# Reading a minibinder interface on a DUF1007 protein

The target is a DUF1007 domain-containing protein from Rhodobacterales, possibly one domain of a longer chain. Its site combines two helical patches, each mixing hydrophobic and acidic side chains, with a loop that offers exposed backbone.

Target sequence: MLVILLIMPTDAAAHPHVFVDVKLRVSVDKDGAFEGVEVQWMYDDFYSLLLLTDMGLDPDGNGSLEDNELLLLDGFDLNWVEGFAGDTIATRNGKPVVLGPPQRNGIKVENGLVISTHFRSSSGMADGIIIKAFDPTFYTAYNLVGSVIVEGPCTAKVQNADLDAAYTMVEELLYAMPASKAEDDFPKVGEAFADTVSLSCVF

Starting 77-residue minibinder: MKVTVNGNEALVKVKSHPSDDGTYFIIKFLVYEDGKLRLFSVFFKAPPEDLDRVDLEAEFDEDGDLARVTDVEVTRR

In silico complex, binder last:
Amino acid sequence: MLVILLIMPTDAAAHPHVFVDVKLRVSVDKDGAFEGVEVQWMYDDFYSLLLLTDMGLDPDGNGSLEDNELLLLDGFDLNWVEGFAGDTIATRNGKPVVLGPPQRNGIKVENGLVISTHFRSSSGMADGIIIKAFDPTFYTAYNLVGSVIVEGPCTAKVQNADLDAAYTMVEELLYAMPASKAEDDFPKVGEAFADTVSLSCVF
Amino acid sequence: MKVTVNGNEALVKVKSHPSDDGTYFIIKFLVYEDGKLRLFSVFFKAPPEDLDRVDLEAEFDEDGDLARVTDVEVTRR
């Protein structure tokens, strides 16, 4: 008989379900005003396959879509429910910076991966803005990839998440939670996994 | 590493994060069952040894979402 030795806090919880690579392009005008942020979501291969299959797309299996198929896909992730913040949070001096509703800015499928882009308009002083991409529920795990591109008189610094602390937080919270609750009421740990983008402007 | 869900092999993607006293795993599954694709993942921690096989028992709700993982068996190398 094989002895099973597994250290788990309880029954395993099913989060995250979706992995998304995020690219950000920040726009700042010549006077240092924050114009907004372009957000690109590259969905992981498993979710992309599920989505395309459920929509009956890519019937020839070549890993790309024709223009008429792209029209069907465009905007699929942008019909947000009331109160959804778009998994992109901007703050300045600890206070919210309002991001406008998503404006479609492209859809494509590359190597079977669904890639959507949208723009969030904004206003106010850009200097000192903090941007984080995360789903508080950790249903979606976002990974900031590449350099943050800044159009305008600012630079972006990225501070990576403390993943040791983030994984420890998840372990400790799941240990304290009944297994029957873990899927429906998963701990709000998504922010702990988020990289921090800080804008510094000289004008 | 091989992974089964309710006795069925799954397409898997494994993410891991080592720590001083073990390795955290996020194992993502894509399973074709009853005419539907089902997507879910599990989070768990294991000792710092290579794992050969993980077998899960899982319950799904009527919408096909993971409701609960009821058993985890781990086979080591």

The binder's strands meet target Phe46 and Leu50 in one patch, Tyr167 and Glu171 in the other, and Ala13, Pro16 and His17 in the loop. All structures and binding outcomes here are computed, and none is measured. Swaps always refer to the binder, and each candidate is built on and compared with the running best, initially the starting design.

## 1. Leu37→His + Arg76→Trp

Problem: Does Leu37→His + Arg76→Trp make the binder stick better?

Solution: No, predicted binding stays roughly where it was. Histidine keeps leucine's contacts with target Leu50 and Thr53. The tryptophan gains target Val3, while packing on target Ala12 is lost elsewhere. We keep the starting design.

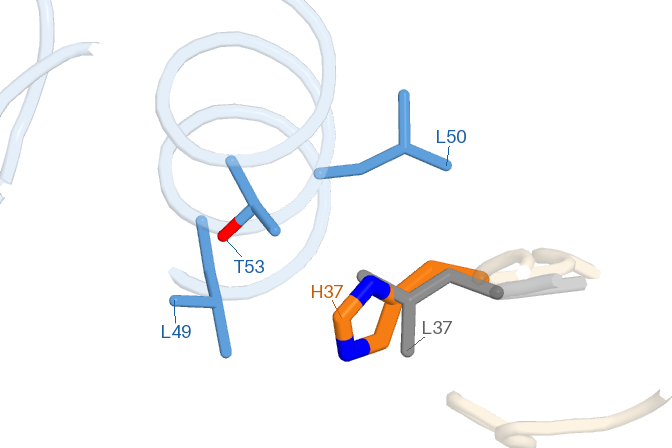
Leu37→His, with the old side chain gray, the new one orange, and target Leu49, Leu50 and Thr53 blue. Each close-up shows one of several predicted models, with close polar atoms joined by dashes; the text follows the consensus of the predictions, so the two can differ.

## 2. Leu39→Trp + Phe44→Ala + Ala46→Ile

Problem: Say we introduce Leu39→Trp + Phe44→Ala + Ala46→Ile. Gain, loss, or no real change?

Solution: A predicted loss, with no reliable placement of the binder. Tryptophan may crowd leucine's spot against target Phe46, Tyr47 and Leu50, and alanine may give up phenylalanine's packing on target Leu6 and Met8.

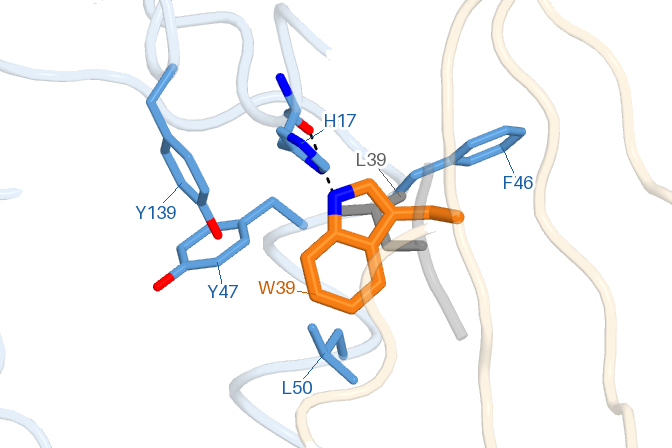
Leu39→Trp beside target Phe46, Tyr47 and Leu50.

## 3. Tyr24→Pro

Problem: Does Tyr24→Pro strengthen binding?

Solution: No, modelled binding gets weaker, and the pose is uncertain. Tyrosine lies against target Tyr167 and Glu171 and hydrogen-bonds to the latter. Proline lacks its aromatic ring and hydroxyl, and may also distort the third strand.

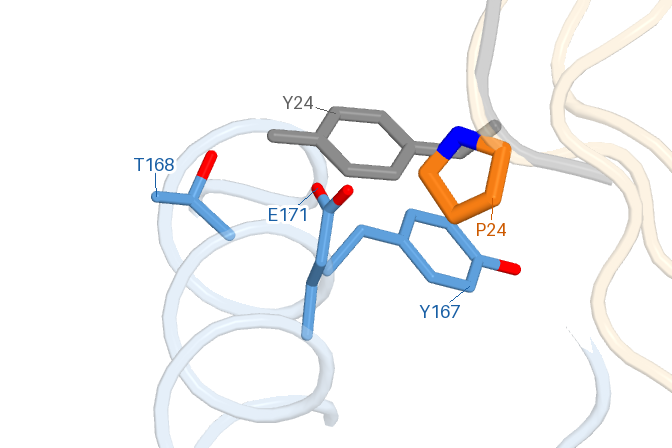
Tyr24→Pro near target Tyr167, Thr168 and Glu171.

## 4. Ile26→Pro + Arg76→Tyr

Problem: Does Ile26→Pro + Arg76→Tyr do anything to binding at all?

Solution: Yes, it weakens predicted binding, and no dependable pose emerges. Isoleucine rests on target Pro16 and Tyr167, whereas the arginine has no steady partner. That makes proline the likelier cause, though the pair cannot prove it.

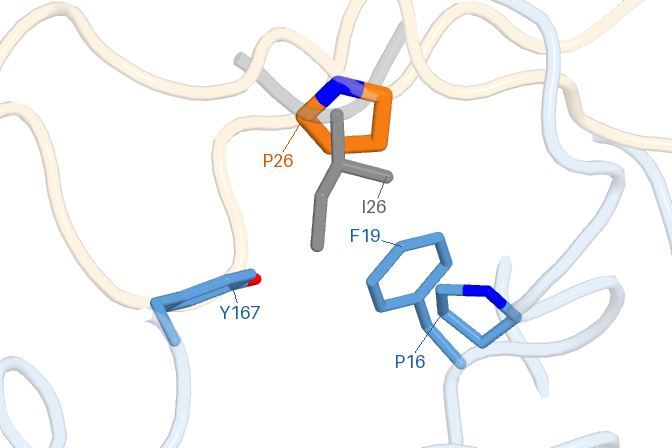
Ile26→Pro with target Pro16, Phe19 and Tyr167.

## 5. Leu11→Arg + Lys28→Gln

Problem: Does the binder bind better with Leu11→Arg + Lys28→Gln?

Solution: Yes, it is predicted to bind better, and this becomes the running best. Arginine keeps leucine's contact with target Phe46. Glutamine retains lysine's packing on target Phe19 and Phe46 and its bond to the target His17 backbone, while the salt bridge to target Asp44 becomes a hydrogen bond. A neutral amide may be easier to bury here, but neither swap is tested alone.

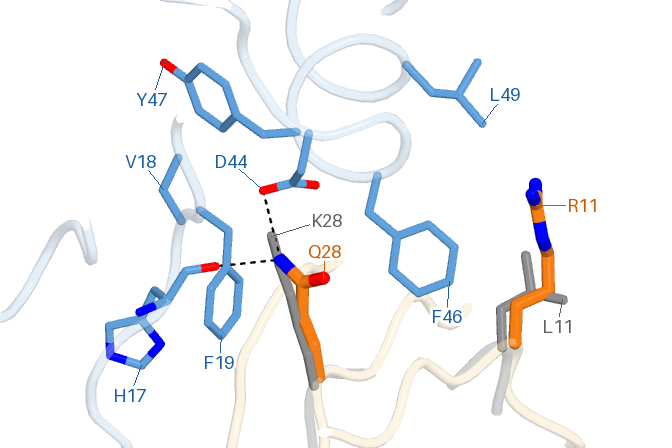
Leu11→Arg + Lys28→Gln around target His17, Phe19, Asp44 and Phe46.

## 6. Ser41→Ile + Glu73→Met

Problem: What is your view: does Ser41→Ile + Glu73→Met improve the grip?

Solution: No, it makes computed binding far worse and leaves the pose unresolved. Serine, on the fourth strand, hydrogen-bonds to the target Pro16 backbone. Isoleucine cannot, and may crowd that loop. The replaced glutamate only grazes the target, so it seems the lesser suspect.

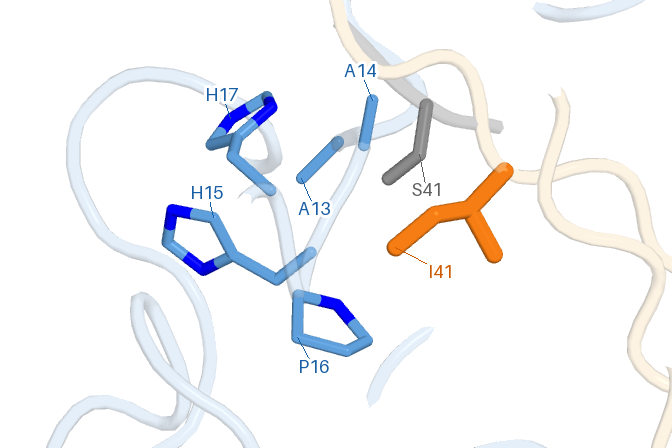
Ser41→Ile laid onto the earlier pose, beside target Ala13 through His17.

## 7. Leu39→Asp + Ser41→Asn + Thr75→Met

Problem: Suppose we make Leu39→Asp + Ser41→Asn + Thr75→Met. Gain, loss, or neither?

Solution: A predicted loss. The binder shifts, and aspartate keeps target Leu50 but loses Phe46 and Tyr47, plausibly because charge suits that oily patch poorly. Asparagine bonds to target His17 instead of the Pro16 backbone, and methionine drops threonine's contact with target Met1. Any of these could contribute.

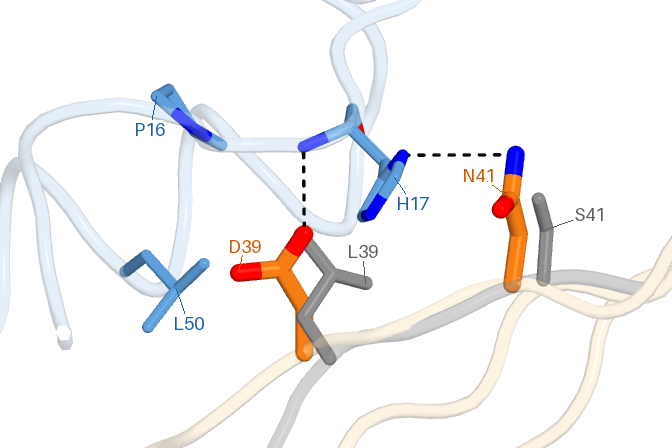
Leu39→Asp + Ser41→Asn near target Pro16, His17 and Leu50, with the old binder laid onto the new pose.

## 8. Tyr24→Phe + Gln28→Phe

Problem: Does Tyr24→Phe + Gln28→Phe strengthen binding?

Solution: No, predicted binding gets much weaker. There is no trustworthy pose to inspect, but phenylalanine side chains cannot supply the old hydrogen bonds to target Glu171, Asp44 and His17. Either position may be responsible.

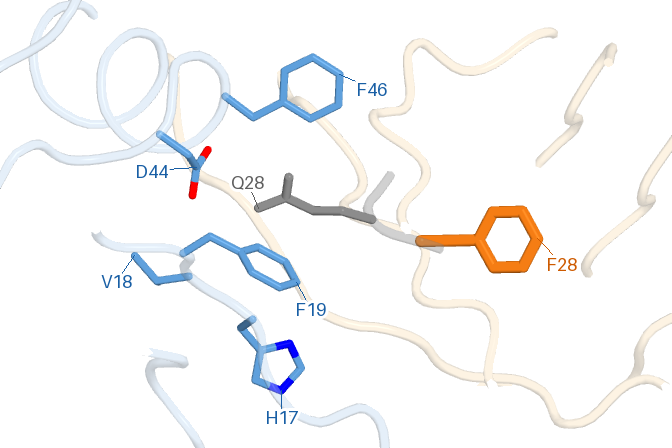
Gln28→Phe overlaid on the earlier pose, with target His17, Phe19, Asp44 and Phe46.

## 9. Lys15→Trp + His17→Val + Val69→Gln

Problem: Does Lys15→Trp + His17→Val + Val69→Gln affect binding at all?

Solution: Yes, it greatly weakens modelled binding. The pose moves, with tryptophan still on target Phe19 and glutamine just brushing target Thr10. The new valine keeps target Tyr167 but loses histidine's packing on Leu163 and hydrogen bond to Asp164, a plausible part of the cost.

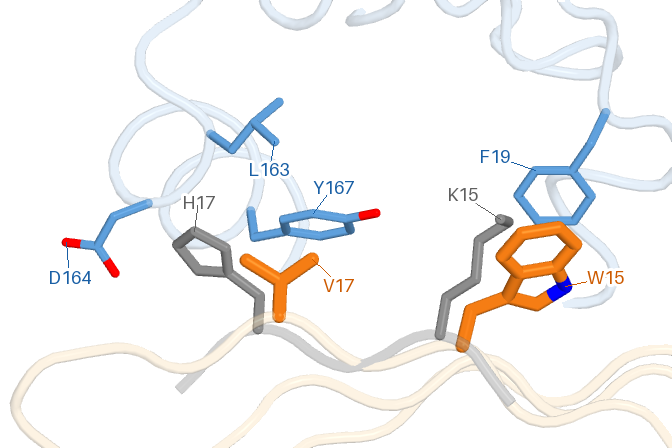
Lys15→Trp + His17→Val beside target Phe19, Leu163, Asp164 and Tyr167.

## 10. Asp65→Leu

Problem: Does the binder bind better with Asp65→Leu?

Solution: No, the prediction is about the same. The aspartate, in a binder loop, has no steady partner, and leucine only skims target Tyr139. The running best stands.

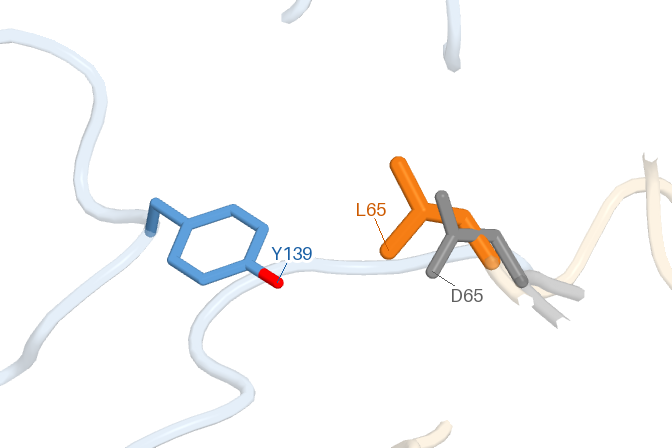
Asp65→Leu near target Tyr139.

## 11. Arg76→Pro

Problem: Would you expect Arg76→Pro to make the binder stick better?

Solution: Yes, it improves predicted binding, and we carry it forward. This position near the binder's end trades contact with target Ile4 for Leu2. Proline might steady the terminus, but the contacts offer little explanation.

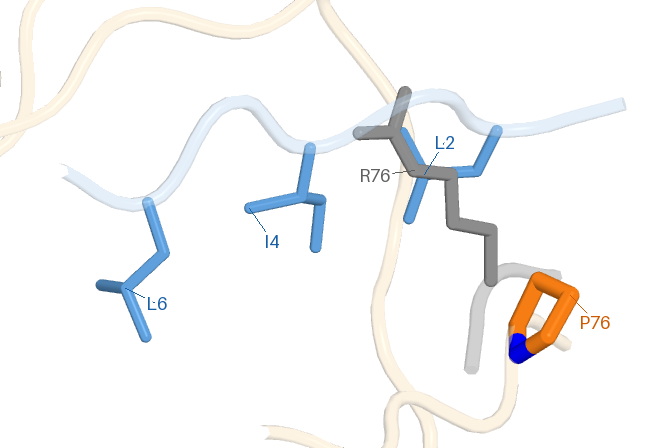
Arg76→Pro with target Leu2, Ile4 and Leu6.

## 12. Phe40→Gly

Problem: Say we introduce Phe40→Gly. Gain, loss, or no real change?

Solution: A computed gain, giving a new running best. Phenylalanine scarcely reaches target His17, and glycine makes no lasting contact. The pose shifts, so removing bulk may let the fourth strand settle differently.

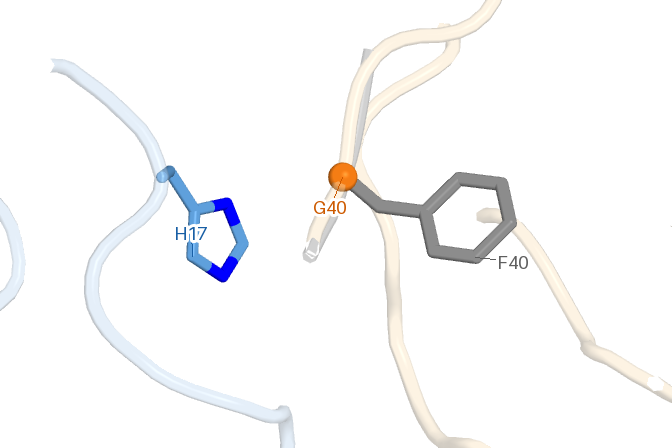
Phe40→Gly beside target His17.

## 13. Tyr24→Leu

Problem: Does Tyr24→Leu strengthen binding?

Solution: No, predicted binding gets weaker. Leucine still lies against target Tyr167 and Glu171, but the hydrogen bond to Glu171 disappears. This suggests that packing alone cannot replace tyrosine here.

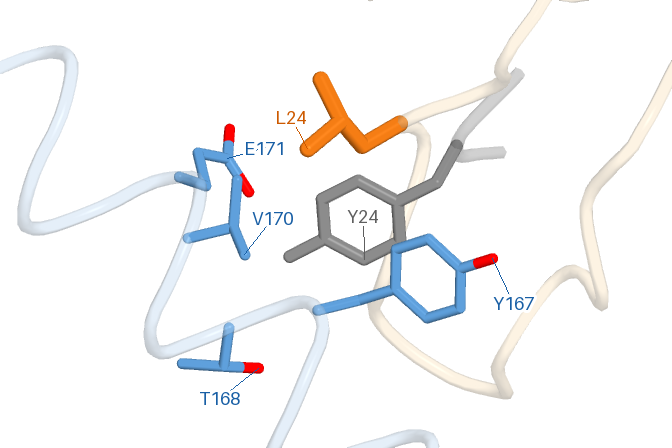
Tyr24→Leu against target Tyr167 and Glu171.

## 14. Leu30→Ala

Problem: Does Leu30→Ala do anything to binding?

Solution: Yes, it weakens modelled binding. Alanine still touches target Phe46, but binder Ile26, Gln28 and Leu37 lose contacts with target Pro16, His17 and Thr53, respectively. Leucine's bulk on the third strand probably supports the surrounding interface.

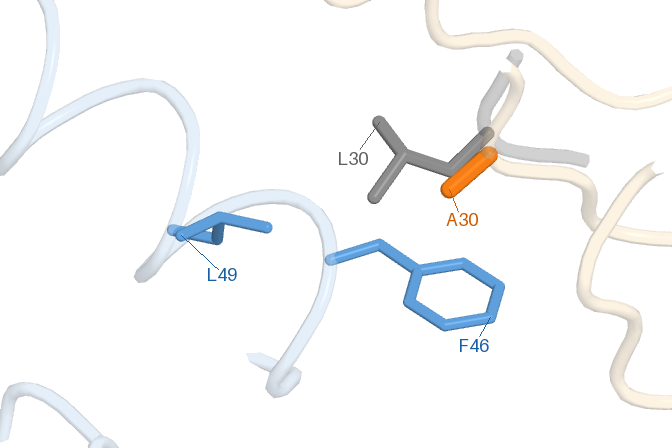
Leu30→Ala near target Phe46 and Leu49.

## 15. Leu39→Met

Problem: Does the binder bind better with Leu39→Met?

Solution: No, it is predicted to bind worse. Methionine meets the same target Phe46, Tyr47 and Leu50. However, binder Ile26 loses target Tyr167, and binder Asp21 approaches the like-charged target Glu171. Shape seems to matter alongside hydrophobicity.

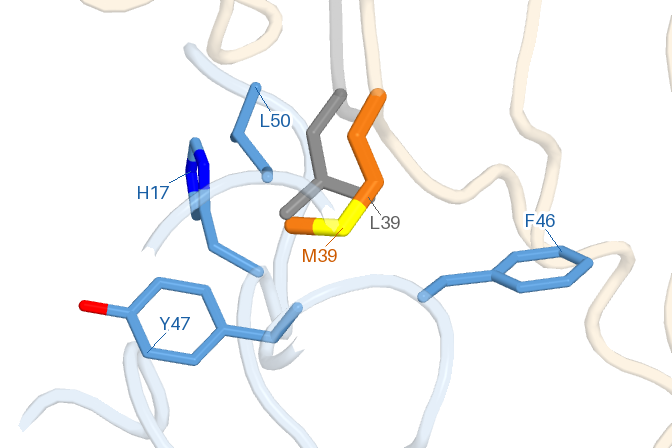
Leu39→Met among target Phe46, Tyr47 and Leu50.

## 16. Val12→Phe + Tyr32→Arg + Asp65→Leu

Problem: What do you think: does Val12→Phe + Tyr32→Arg + Asp65→Leu tighten the grip?

Solution: Yes, it improves predicted binding, and all three swaps join the running best. Binder position 12 still only grazes target Phe46, and position 32 has no steady partner. The new leucine nestles against target Tyr47, Leu50 and Tyr139, while binder Leu39 releases Leu50. Covering that hydrophobic patch may help, but the same swap alone is neutral in candidate 10, so its companions or the intervening changes may matter.

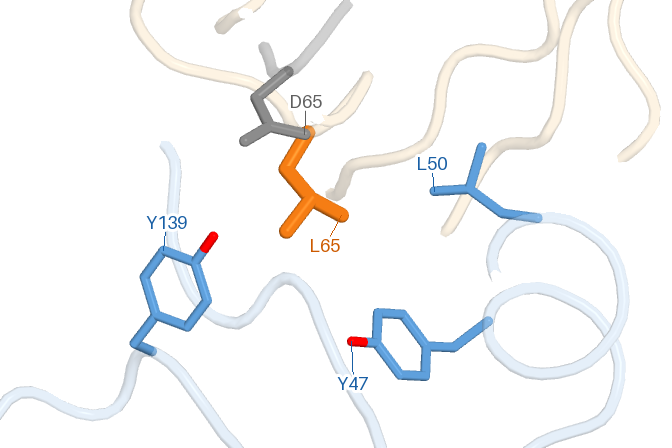
Asp65→Leu with target Tyr47, Leu50 and Tyr139.

## 17. Tyr24→His + Leu65→Val + Glu73→Arg

Problem: Suppose we make Tyr24→His + Leu65→Val + Glu73→Arg. Gain, loss, or neither?

Solution: A predicted loss. Histidine keeps the bond to target Glu171 but loses Tyr167. The shorter valine gives up target Tyr47 and Leu50, touching His17 and Tyr139, and arginine finds no steady partner. The pose shifts and binder His17 leaves target Leu163 and Asp164, so the cost may be shared.

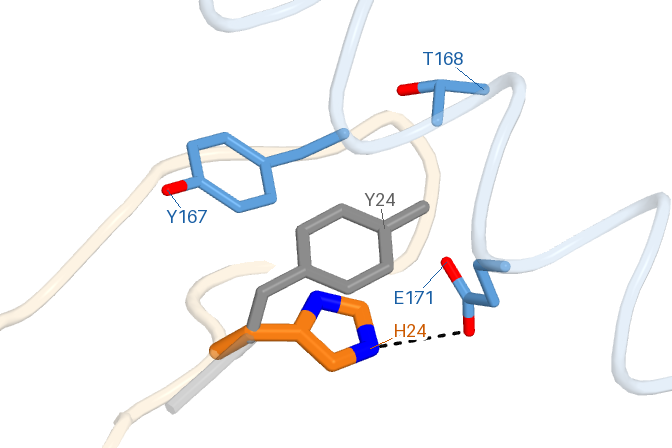
Tyr24→His near target Tyr167, Thr168 and Glu171.

## 18. Ile26→Arg + Ser41→Leu

Problem: Does Ile26→Arg + Ser41→Leu strengthen binding?

Solution: No, computed binding gets far weaker. Arginine hydrogen-bonds to target Tyr167 and leucine reaches target Phe19, but both positions lose target Pro16. The larger side chains may displace the binder, whose Lys15 loses target Phe19 and whose His17 loses target Leu163 and Asp164.

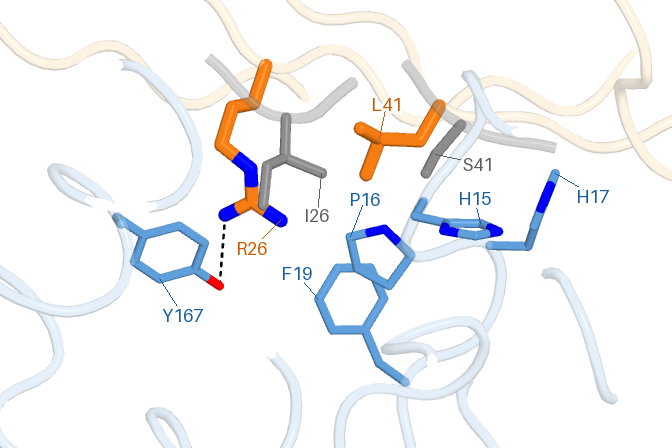
Ile26→Arg + Ser41→Leu around target Pro16, Phe19 and Tyr167.

## What this target wants from a binder

Candidate 16 is the overall best, with far better predicted binding than the start. It carries Leu11→Arg + Val12→Phe + Lys28→Gln + Tyr32→Arg + Phe40→Gly + Asp65→Leu + Arg76→Pro.

Final sequence: MKVTVNGNEARFKVKSHPSDDGTYFIIQFLVREDGKLRLGSVFFKAPPEDLDRVDLEAEFDEDGLLARVTDVEVTPR

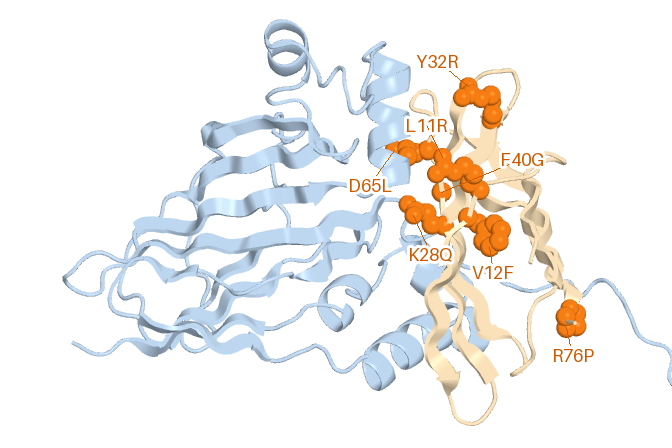
The final complex, with the target pale blue, the binder pale orange, and side chains that differ from the start as orange spheres.

The predictions favor hydrophobic packing joined to well-placed hydrogen bonds. At the target's Tyr167 helix, that means binder Tyr24 and His17, rings that both pack and bond to acidic partners, accompanied by binder Phe43 and Lys45. Around target Phe46 and Leu50, they favor leucines at binder positions 30 and 39 and, in the final setting, 65. Binder Gln28 supplies an amide for target Asp44, while position 37 appears to tolerate histidine.

Along the target loop, the favored design keeps a hydrophobic Ile26, a small hydrogen-bonding Ser41 and a minimal Gly40, with backbone bonds from binder Phe43 and Val72 to target Ala13 and Thr10. Proline is favored at binder position 76, for unclear reasons.

The predictions argue against replacing binder Tyr24, shrinking Leu30 or reshaping Leu39. On the less direct evidence of combined swaps, they also discourage bulk at position 41, proline or arginine at 26, and side chains that cannot hydrogen-bond at 17 and 28.